An antibody against the mixed helical face of a monooxygenase

How does a binder hold a surface that offers several kinds of chemistry at once? The target here is an antibiotic biosynthesis monooxygenase from Rhodospirillaceae. The face in question is mostly helical. It carries acidic side chains at one end, histidine and arginine at the other, and phenylalanines and small alanines between them. A good binder has to answer charge with charge and grease with grease, without crowding the close-fitting parts.

The binder is an antibody Fv, with a heavy chain (HC) and a light chain (LC). Everything below, structures and outcomes alike, comes from computation: none of these binders has been made or tested, and every effect on binding is a prediction.

Target: MFVAMNRFKVLADQAPAFEAIWRGREGRLGRQPGFLSFHLLRGPAAEGHVLYVSHACWRTEADFEAWAHSEAFAAAHRNGGQTRALLSEGPQFEGFTVVLTEGEDGSA
Starting binder, heavy chain then light chain: VH: EVQLVESGGGLVQPGGSLRLSCAASGYTFTTRRMNWVRQAPGKGLEWVGWISLSDGKPTYAADFKRRFTFSLDTSKSTAYLQMNSLRAEDTAVYYCAKHEYLGWGGAMAIAVWGQGTLVTVSS VL: DIQLTQSPSSLSASVGDRVTITCSASQDILLYLNWYQQKPGKAPKVLIYFADELLSGVPSRFSGSGSGTDFTLTISSLQPEDFATYYCQQDRSYTLTFGQGTKVEIK

Folding the sequences together gives this model.
Amino acid sequence: MFVAMNRFKVLADQAPAFEAIWRGREGRLGRQPGFLSFHLLRGPAAEGHVLYVSHACWRTEADFEAWAHSEAFAAAHRNGGQTRALLSEGPQFEGFTVVLTEGEDGSA
Amino acid sequence: EVQLVESGGGLVQPGGSLRLSCAASGYTFTTRRMNWVRQAPGKGLEWVGWISLSDGKPTYAADFKRRFTFSLDTSKSTAYLQMNSLRAEDTAVYYCAKHEYLGWGGAMAIAVWGQGTLVTVSS
Amino acid sequence: DIQLTQSPSSLSASVGDRVTITCSASQDILLYLNWYQQKPGKAPKVLIYFADELLSGVPSRFSGSGSGTDFTLTISSLQPEDFATYYCQQDRSYTLTFGQGTKVEIK
Repeated sequence: MFVAMNRFKVLADQAPAFEAIWRGREGRLGRQPGFLSFHLLRGPAAEGHVLYVSHACWRTEADFEAWAHSEAFAAAHRNGGQTRALLSEGPQFEGFTVVLTEGEDGSA
Repeated sequence: EVQLVESGGGLVQPGGSLRLSCAASGYTFTTRRMNWVRQAPGKGLEWVGWISLSDGKPTYAADFKRRFTFSLDTSKSTAYLQMNSLRAEDTAVYYCAKHEYLGWGGAMAIAVWGQGTLVTVSS
Repeated sequence: DIQLTQSPSSLSASVGDRVTITCSASQDILLYLNWYQQKPGKAPKVLIYFADELLSGVPSRFSGSGSGTDFTLTISSLQPEDFATYYCQQDRSYTLTFGQGTKVEIK
């Protein structure tokens, strides 16, 4: 399992607008091969910004890479200019290979 | 930070073989792709191919598919380029260079480059 | 393979000039185009990815634009450190290709 995260430093007065853009976005990752789940996370407020993280789980890294090379990914980026204006700096990407999983019933 | 160091370049005769090494240091020999890119003296960049660092599956540019082989030794954080049946036109600086996910959902580029190793194919 | 053609192949310019380099793809590559700078004796470095995204630390005088088959790198006010060779590179297919390069020289 591979987890893709983008960290966004959202200007403190722009947090509602940022969330509105994500709530209003077209196209769901649910149709992408190997997609498992997505969350937009609101983190702590800091000096001048609120941290947000997009958190997406994929069955394999290869599935994520196929998404990142897709027309759907490119189309999502074409509309990203509204999001860019709400950030103090460009987002930072972090990718993780899952090495341990535990579910609600204690199963791995 | 990730650093890449190529080695194994040198002088070889036409028809000969040579193995280049790309030693990675720092974090990240587990994901993305390691590219091989070459540059003949005074010429542009030419993509040779890549190897996936997660599963070891190679992809070659068409001109190199039969003569060049990529491999990994994950225990040494090292990628290899085996070159066979070398020709004079294979004379170039050979770079290893790491594909990275960048911002905006993981768009990619070849962001980390070694300094290159010179291969000279001549009698 | 997707062929990339840069124009011009070389140019001479003065400090302060606006410089425009184009890259044309033989097929639609959407936004999957990167720009690299290479100085003599050194490895390339990426300036712009995904057509128009500047890497952190790249001066704002560099910009990228375009989509589909036609792309542009612009240097709004050329500086002494910008004299280099510039390459476009496509990442749309799993067989990557580079443009032939554009050498920017002092005049």

Residues are numbered sequentially along each chain as shown, not by an antibody scheme. Binder residues carry the prefix HC or LC; a residue without one belongs to the target. Each mutant is compared with the running best, which at first is the starting binder. When a mutant is predicted to be better, it becomes the running best and all its mutations are carried forward.

Q: Can HC Gly106Met be regarded as beneficial for engagement of the target?

A: No, it is predicted to be detrimental, plainly so. HC Gly106 lies in the third heavy-chain loop, lightly grazing Asn6, Ala68 and three phenylalanines. Methionine makes fuller contact with Phe64, Trp67, Phe73 and Phe93, yet the neighboring HC Gly105 loses its backbone hydrogen bond to Asn6, and LC Leu31 lets go of His77. The likely reason is size: a long side chain where there was none may disturb the loop around it.

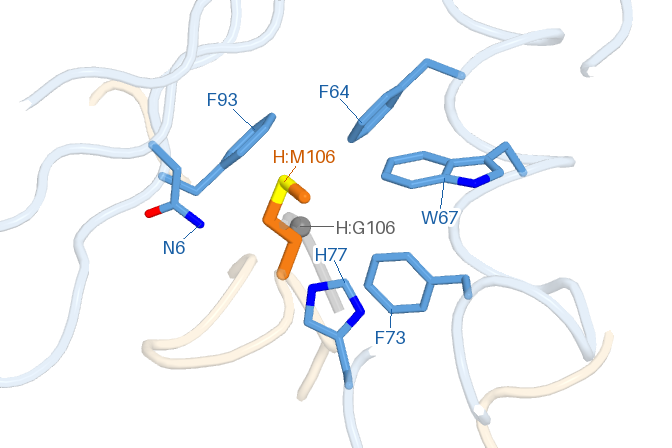
HC Gly106Met, with the old side chain in gray, the new one in orange and target residues Asn6, Phe64, Trp67, Phe73, His77 and Phe93 in blue. Throughout, dashed lines are the polar contacts of just the one model drawn; the text goes by what most predictions agree on, which may be fewer bonds.

Q: I need a binder at least as good as the running best. Does the HC Thr31Ser + HC Gly106Trp + LC Glu53Leu variant clear that bar?

A: No, it is predicted to fall far short. HC Thr31, in the first heavy-chain loop, had no lasting contact to lose. LC Glu53, in the second light-chain loop, had more at stake: hydrogen bonds to His77 and a salt bridge with Arg84, which leucine cannot form because it has no charge. The model does not place any of the three new side chains reliably, so the contacts cannot show how the loss is shared among them.

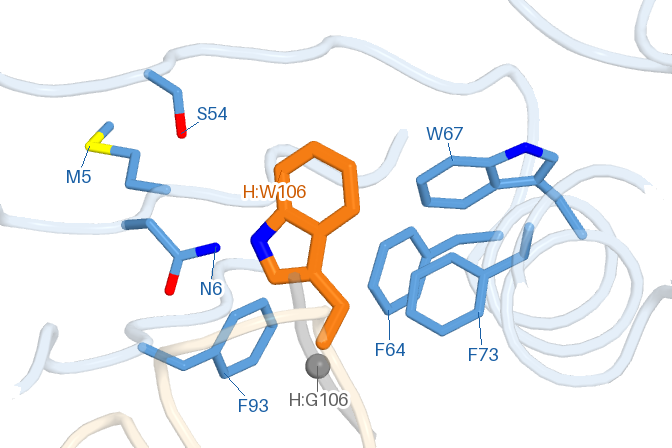
HC Gly106Trp, shown with target residues Met5, Asn6, Ser54, Phe64, Trp67, Phe73 and Phe93.

Q: If HC Ser52Arg + HC Met108Thr + LC Glu53Phe were the only difference from the running best, would binding remain the same?

A: Yes, it is expected to remain about the same. In the second heavy-chain loop, HC Arg52 only grazes Glu65, where serine had no settled contact. In the third, HC Thr108 gives up methionine's contact with His69. LC Phe53 loses the glutamate's polar bonds but rests against Arg84. Gains and losses may simply offset one another; three mutations made together cannot tell us which did what.

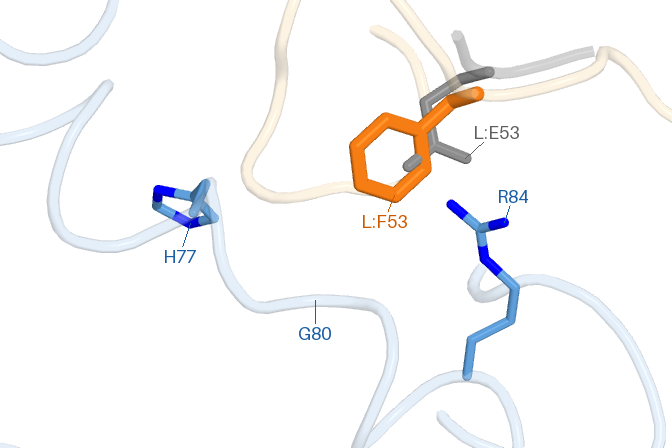
LC Glu53Phe, shown with target residues His77, Gly80 and Arg84.

Q: Is HC Tyr101Arg + LC Phe50Asn something I'd regret ordering, binding-wise?

A: Probably; binding is predicted to get much worse. HC Tyr101, in the third heavy-chain loop, lies against Phe2, Phe64 and Phe93 while hydrogen bonding to Glu61 and Glu65. LC Phe50, in the second light-chain loop, covers Phe73, Ala74 and His77. Both mutations replace an aromatic ring with a polar, nonaromatic side chain, which probably suits the phenylalanines less well. Neither new side chain is placed reliably, and the pair cannot be separated.

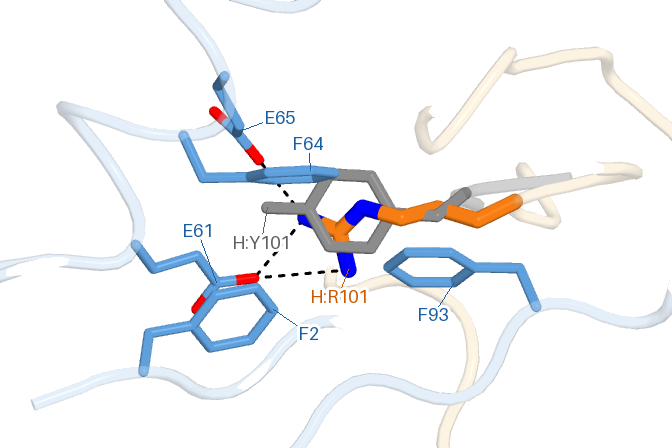
HC Tyr101Arg, shown with target residues Phe2, Glu61, Phe64, Glu65 and Phe93.

Q: My supervisor asked me to check this, so I would be grateful for your help: is the HC Arg32Ala + LC Glu53Gln version a better binder than the running best?

A: Yes, it's predicted to be the better binder, and it becomes the running best. HC Arg32, in the first heavy-chain loop, only brushed Glu61 and Glu65; HC Ala32 makes a backbone hydrogen bond to Glu61. Nearby, HC Thr31 now meets Phe2 and HC Ser54 hydrogen bonds to Glu61. LC Gln53 keeps a hydrogen bond to Arg84 but loses the salt bridge and His77. Perhaps the smaller residue at HC 32 lets the loop settle closer, though the two mutations arrive together.

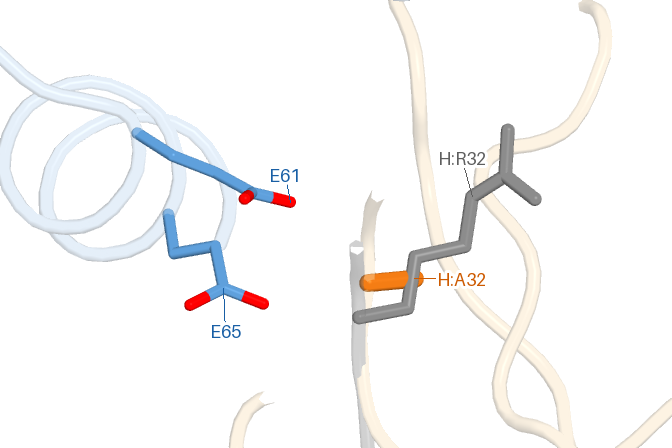
HC Arg32Ala, shown with target residues Glu61 and Glu65.

Q: Can HC Ala32Gly + HC Gly105Thr + LC Phe50Trp be regarded as beneficial for engagement of the target?

A: No, it is predicted to be strongly detrimental. HC Gly32 keeps the backbone hydrogen bond to Glu61, and LC Trp50 still covers Phe73, trading His77 for Ala74. HC Thr105 just grazes Phe73. Around them, HC Gly103 loses its backbone hydrogen bond to Asn6, HC Trp104 leaves Arg84 and HC Ala107 leaves Phe73. Added bulk at HC 105 and LC 50 may upset the fit, but these contact changes do not fully account for so large a drop.

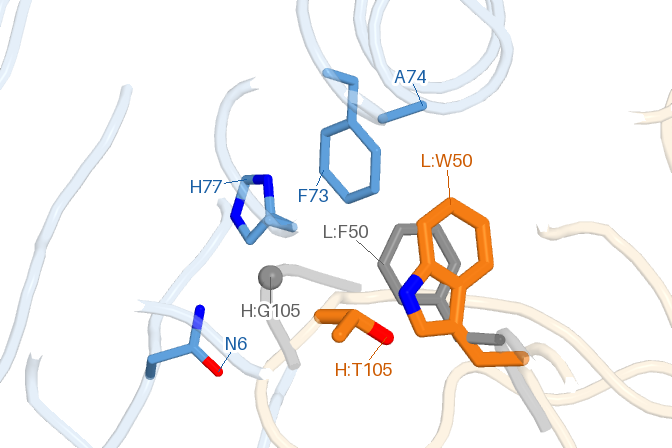
LC Phe50Trp and HC Gly105Thr, shown with target residues Asn6, Phe73, Ala74 and His77.

Q: The bar is again the running best. Does the HC Ala32Arg + HC Arg33Tyr + HC Met108Trp variant clear it?

A: No, it is predicted to fall plainly short. The salt bridge to Glu65 moves from HC Arg33 to HC Arg32, while HC Tyr33 hydrogen bonds to the same glutamate. HC Trp108 spreads over Ala68 and His69, where methionine met only His69. Meanwhile HC Thr31 leaves Phe2, HC Ser54 loses Glu61 and HC Gly103 loses Asn6. The charge pairing survives, so the inference is that larger side chains cost more in neighboring contacts than they return.

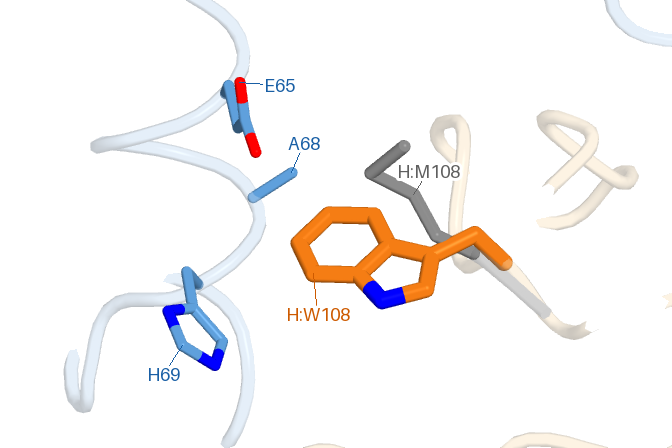
HC Met108Trp, shown with target residues Glu65, Ala68 and His69.

Q: Suppose LC Leu31Phe + LC Arg92Tyr were the only difference from the running best. Would binding remain the same?

A: No, it is expected to decrease greatly. LC Phe31, in the first light-chain loop, keeps leucine's contact with Arg78 and adds Ala74. LC Arg92, in the third, used its side chain to hydrogen bond to the backbone of His69; LC Tyr92 merely grazes that histidine. HC Trp104 also loses Arg84. The missing polar bond may contribute, but the contacts look too modest to explain the size of the fall.

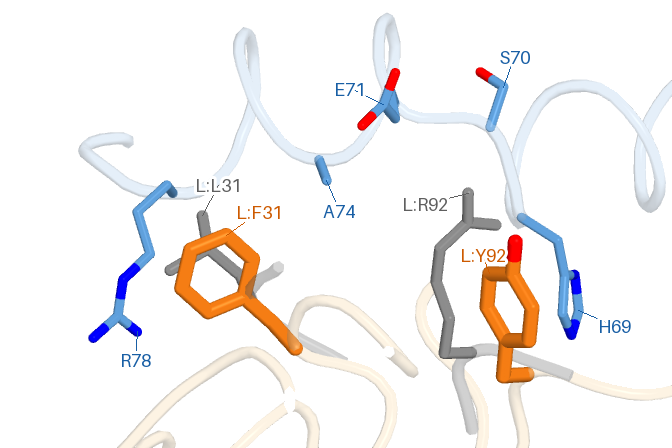
LC Leu31Phe and LC Arg92Tyr, shown with target residues His69, Ser70, Glu71, Ala74 and Arg78.

Q: Would I regret ordering LC Gln53Trp, binding-wise?

A: No, it is predicted to improve binding, and it becomes the running best. This mutation stands alone, so the gain is its own. LC Gln53 had a single hydrogen bond to Arg84; LC Trp53 covers Gly80, Arg84 and Pro91. HC Trp104 shifts from Arg84 and Pro91 to His77, where its side chain also hydrogen bonds to the backbone. A broad aromatic surface probably suits this patch better than one small polar group.

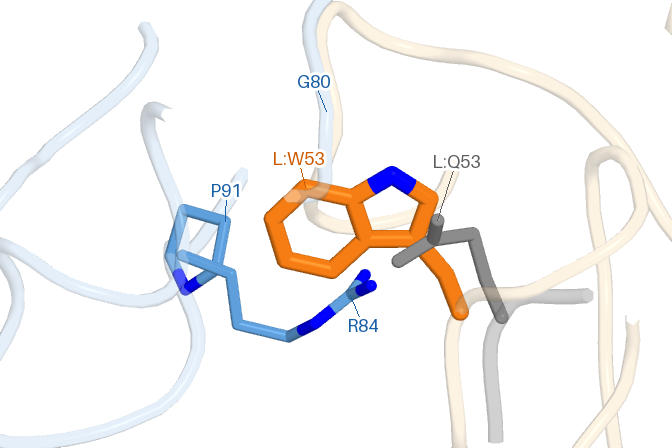
LC Gln53Trp, shown with target residues Gly80, Arg84 and Pro91.

Q: Another one to check for my supervisor: is the HC Ser52Arg + HC Pro58Thr + LC Tyr32Phe version a better binder than the running best?

A: Yes, it's predicted to be the better binder, and it becomes the running best. HC Arg52 now forms a salt bridge with Glu65 and lies against Ala62, where serine did little. HC 58, also in the second heavy-chain loop, has no settled contact before or after. LC Phe32, in the first light-chain loop, loses tyrosine's hydrogen bonds to the backbone of Ala68 and Ser70 but keeps its place among Ala68, His69, Ser70, Phe73 and Ala74. The new opposite-charge pair is a plausible source of the gain, though nothing here isolates it.

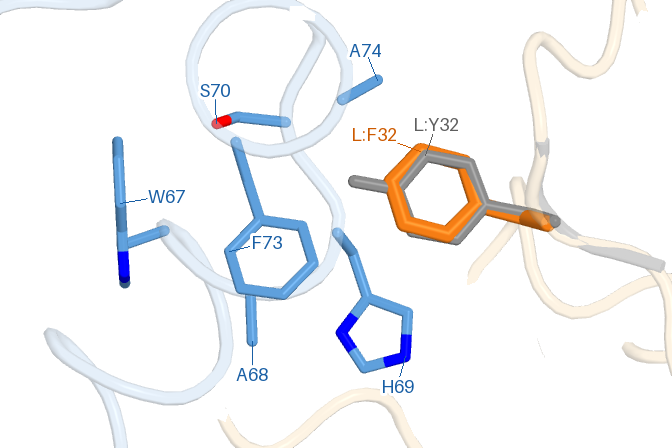
LC Tyr32Phe, shown with target residues Trp67, Ala68, His69, Ser70, Phe73 and Ala74.

Q: Can HC Trp104Gln + HC Met108His + LC Phe32Ser be regarded as beneficial for engagement of the target?

A: No, it is predicted to be severely detrimental. HC Trp104 covers Phe8, His77, Gly80 and Thr83; HC Gln104 has only glancing contacts. HC His108 grazes His69, where methionine also reached Glu65. LC Ser32 loses the whole contact patch that phenylalanine held. Three larger, mostly nonpolar side chains give way to smaller or more polar ones, and the lost coverage probably matters, though the shares cannot be divided.

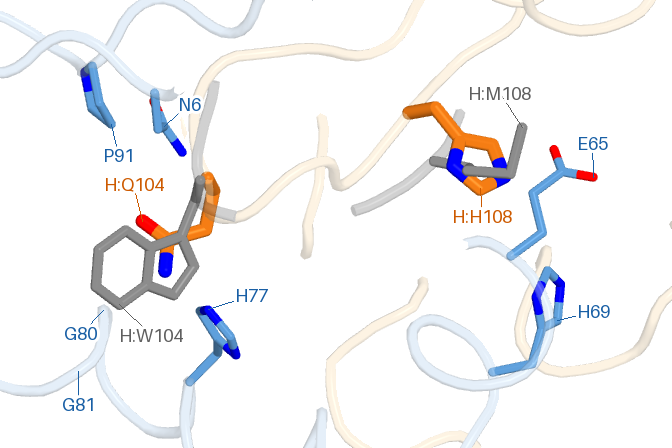
HC Trp104Gln and HC Met108His, shown with target residues Asn6, Glu65, His69, His77, Gly80, Gly81 and Pro91.

Q: Does the LC Leu30Met + LC Phe32Thr + LC Leu54Met variant come out at least as good as the running best?

A: No, it is predicted to fall plainly short. LC Met30, in the first light-chain loop, keeps Glu71 and Ala74 and adds Ser70. LC 54, in the second, has no settled contact with either side chain. LC Thr32, however, gives up everything the phenylalanine touched. That makes the loss of the aromatic ring the likeliest cause, but not a proven one.

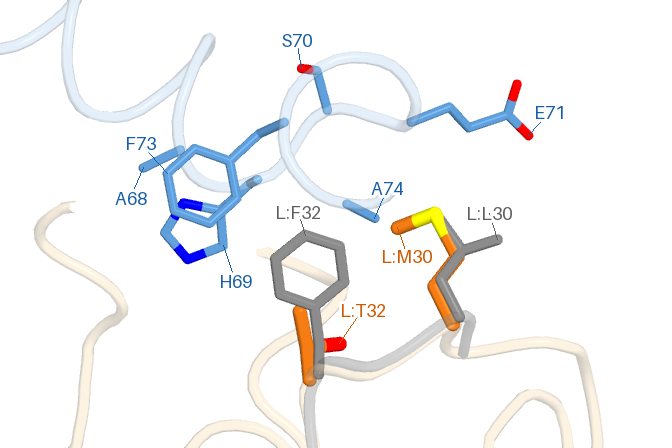
LC Leu30Met and LC Phe32Thr, shown with target residues Ala68, His69, Ser70, Glu71, Phe73 and Ala74.

Q: With HC Tyr101Arg + LC Phe50Tyr as the only difference from the running best, would binding remain the same?

A: No, it is expected to decrease greatly. HC Arg101 gains a salt bridge with Glu65 and keeps Phe64 and Phe93, but loses the tyrosine's hydrogen bond to Glu61. HC Ala32 also loses its backbone bond to Glu61. LC Tyr50 touches the same Phe73 and His77 as before. Suspicion therefore falls on HC 101, where an extra charge may not replace an aromatic ring that also hydrogen bonds.

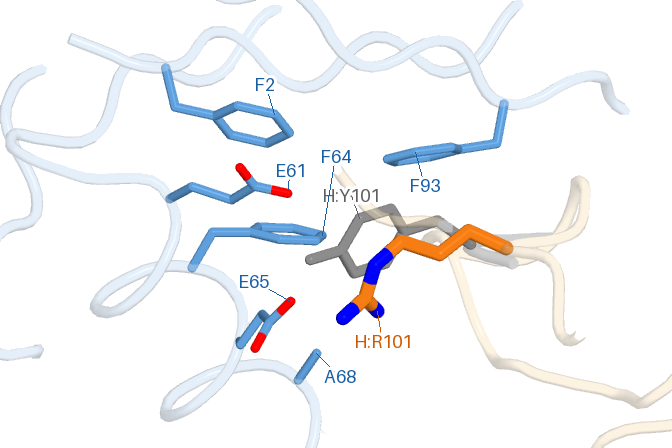
HC Tyr101Arg, shown with target residues Phe2, Glu61, Phe64, Glu65, Ala68 and Phe93.

Q: Is HC Gly103Ala + LC Phe32Tyr one I'd regret ordering, binding-wise?

A: Probably; binding is predicted to get plainly worse. LC Tyr32 recovers the hydrogen bonds to the backbone of Ala68 and Ser70 and keeps all of phenylalanine's contacts. HC Ala103, in the third heavy-chain loop, meets Pro91 but loses glycine's backbone hydrogen bond to Asn6. HC Arg33 and HC Arg52 also lose some contact with Glu65. Even a small added side chain at HC 103 may disturb the loop, but the two mutations remain tangled.

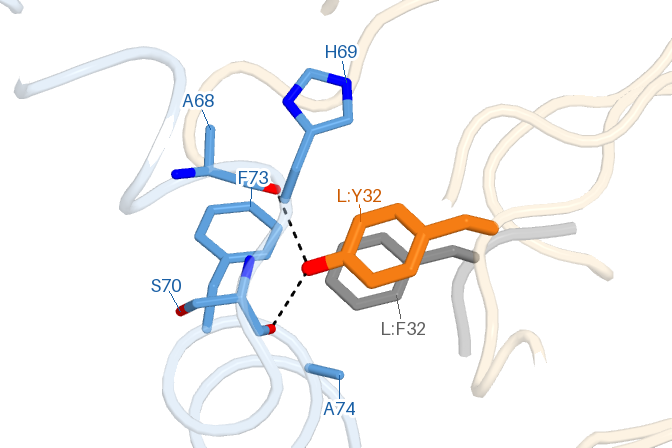
LC Phe32Tyr, shown with target residues Ala68, His69, Ser70, Phe73 and Ala74.

Q: One more check, with thanks: is the LC Arg92Leu version a better binder than the running best?

A: No, they're predicted to be about on par, so the running best stands. LC Leu92 cannot replace the arginine side chain's hydrogen bond to the backbone of His69 and only grazes that residue; LC Asp91 also loses some contact there. As a lone mutation, it suggests that this polar bond contributes little to predicted binding.

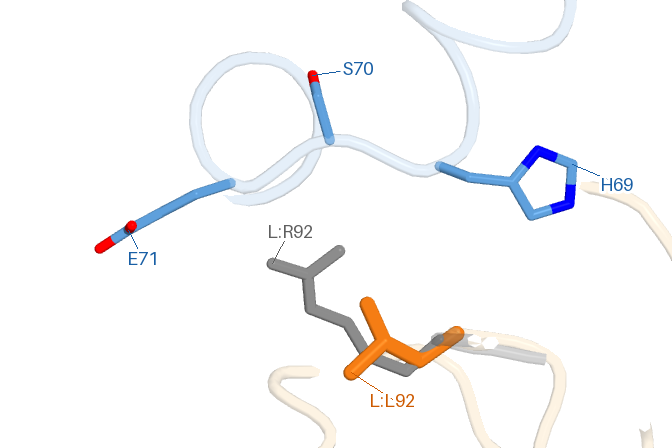
LC Arg92Leu, shown with target residues His69, Ser70 and Glu71.

The overall best is therefore the starting binder with HC Arg32Ala, HC Ser52Arg, HC Pro58Thr, LC Tyr32Phe and LC Glu53Trp, predicted to bind far better than the start.

Final binder, heavy chain then light chain: VH: EVQLVESGGGLVQPGGSLRLSCAASGYTFTTARMNWVRQAPGKGLEWVGWIRLSDGKTTYAADFKRRFTFSLDTSKSTAYLQMNSLRAEDTAVYYCAKHEYLGWGGAMAIAVWGQGTLVTVSS VL: DIQLTQSPSSLSASVGDRVTITCSASQDILLFLNWYQQKPGKAPKVLIYFADWLLSGVPSRFSGSGSGTDFTLTISSLQPEDFATYYCQQDRSYTLTFGQGTKVEIK

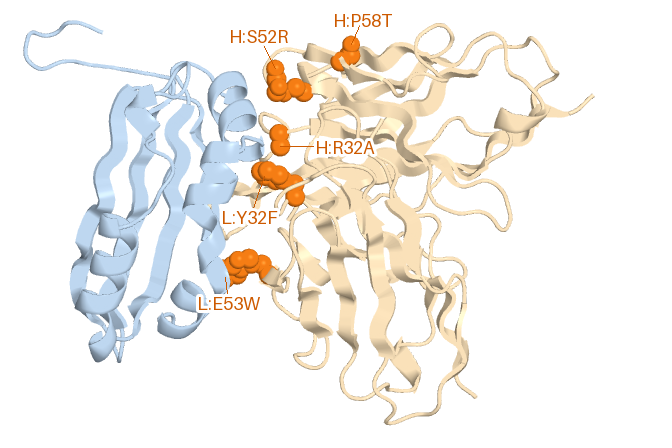
The whole final complex, with the target in pale blue, the binder in pale orange and the side chains that differ from the start as orange spheres.

What, then, does this target want from a binder? At the acidic end, around Glu61 and Glu65, the predictions favor arginine at HC 33 and HC 52, a small alanine at HC 32, and tyrosine at HC 101. Arginine at HC 101 accompanies a large loss twice, each time alongside a change at LC 50.

Across the middle, they favor flat, greasy coverage: phenylalanine at LC 50 and an aromatic ring at LC 32. Serine and threonine at LC 32 both appear in losing mutants; whether phenylalanine beats tyrosine there is unsettled. At the basic end, tryptophan at LC 53 has the clearest support, since it was tested alone, and HC Trp104 looks worth keeping.

The predictions also favor leaving the glycines of the third heavy-chain loop alone. Methionine at HC 106 is harmful by itself, while bulk at HC 103 and HC 105 appears only in losing groups. LC 92 looks tolerant of leucine, but tyrosine there came with a large loss in a pair. The broader caution is to avoid trading aromatic coverage for small polar groups, and to avoid counting a new contact as a gain before checking what its neighbors lose.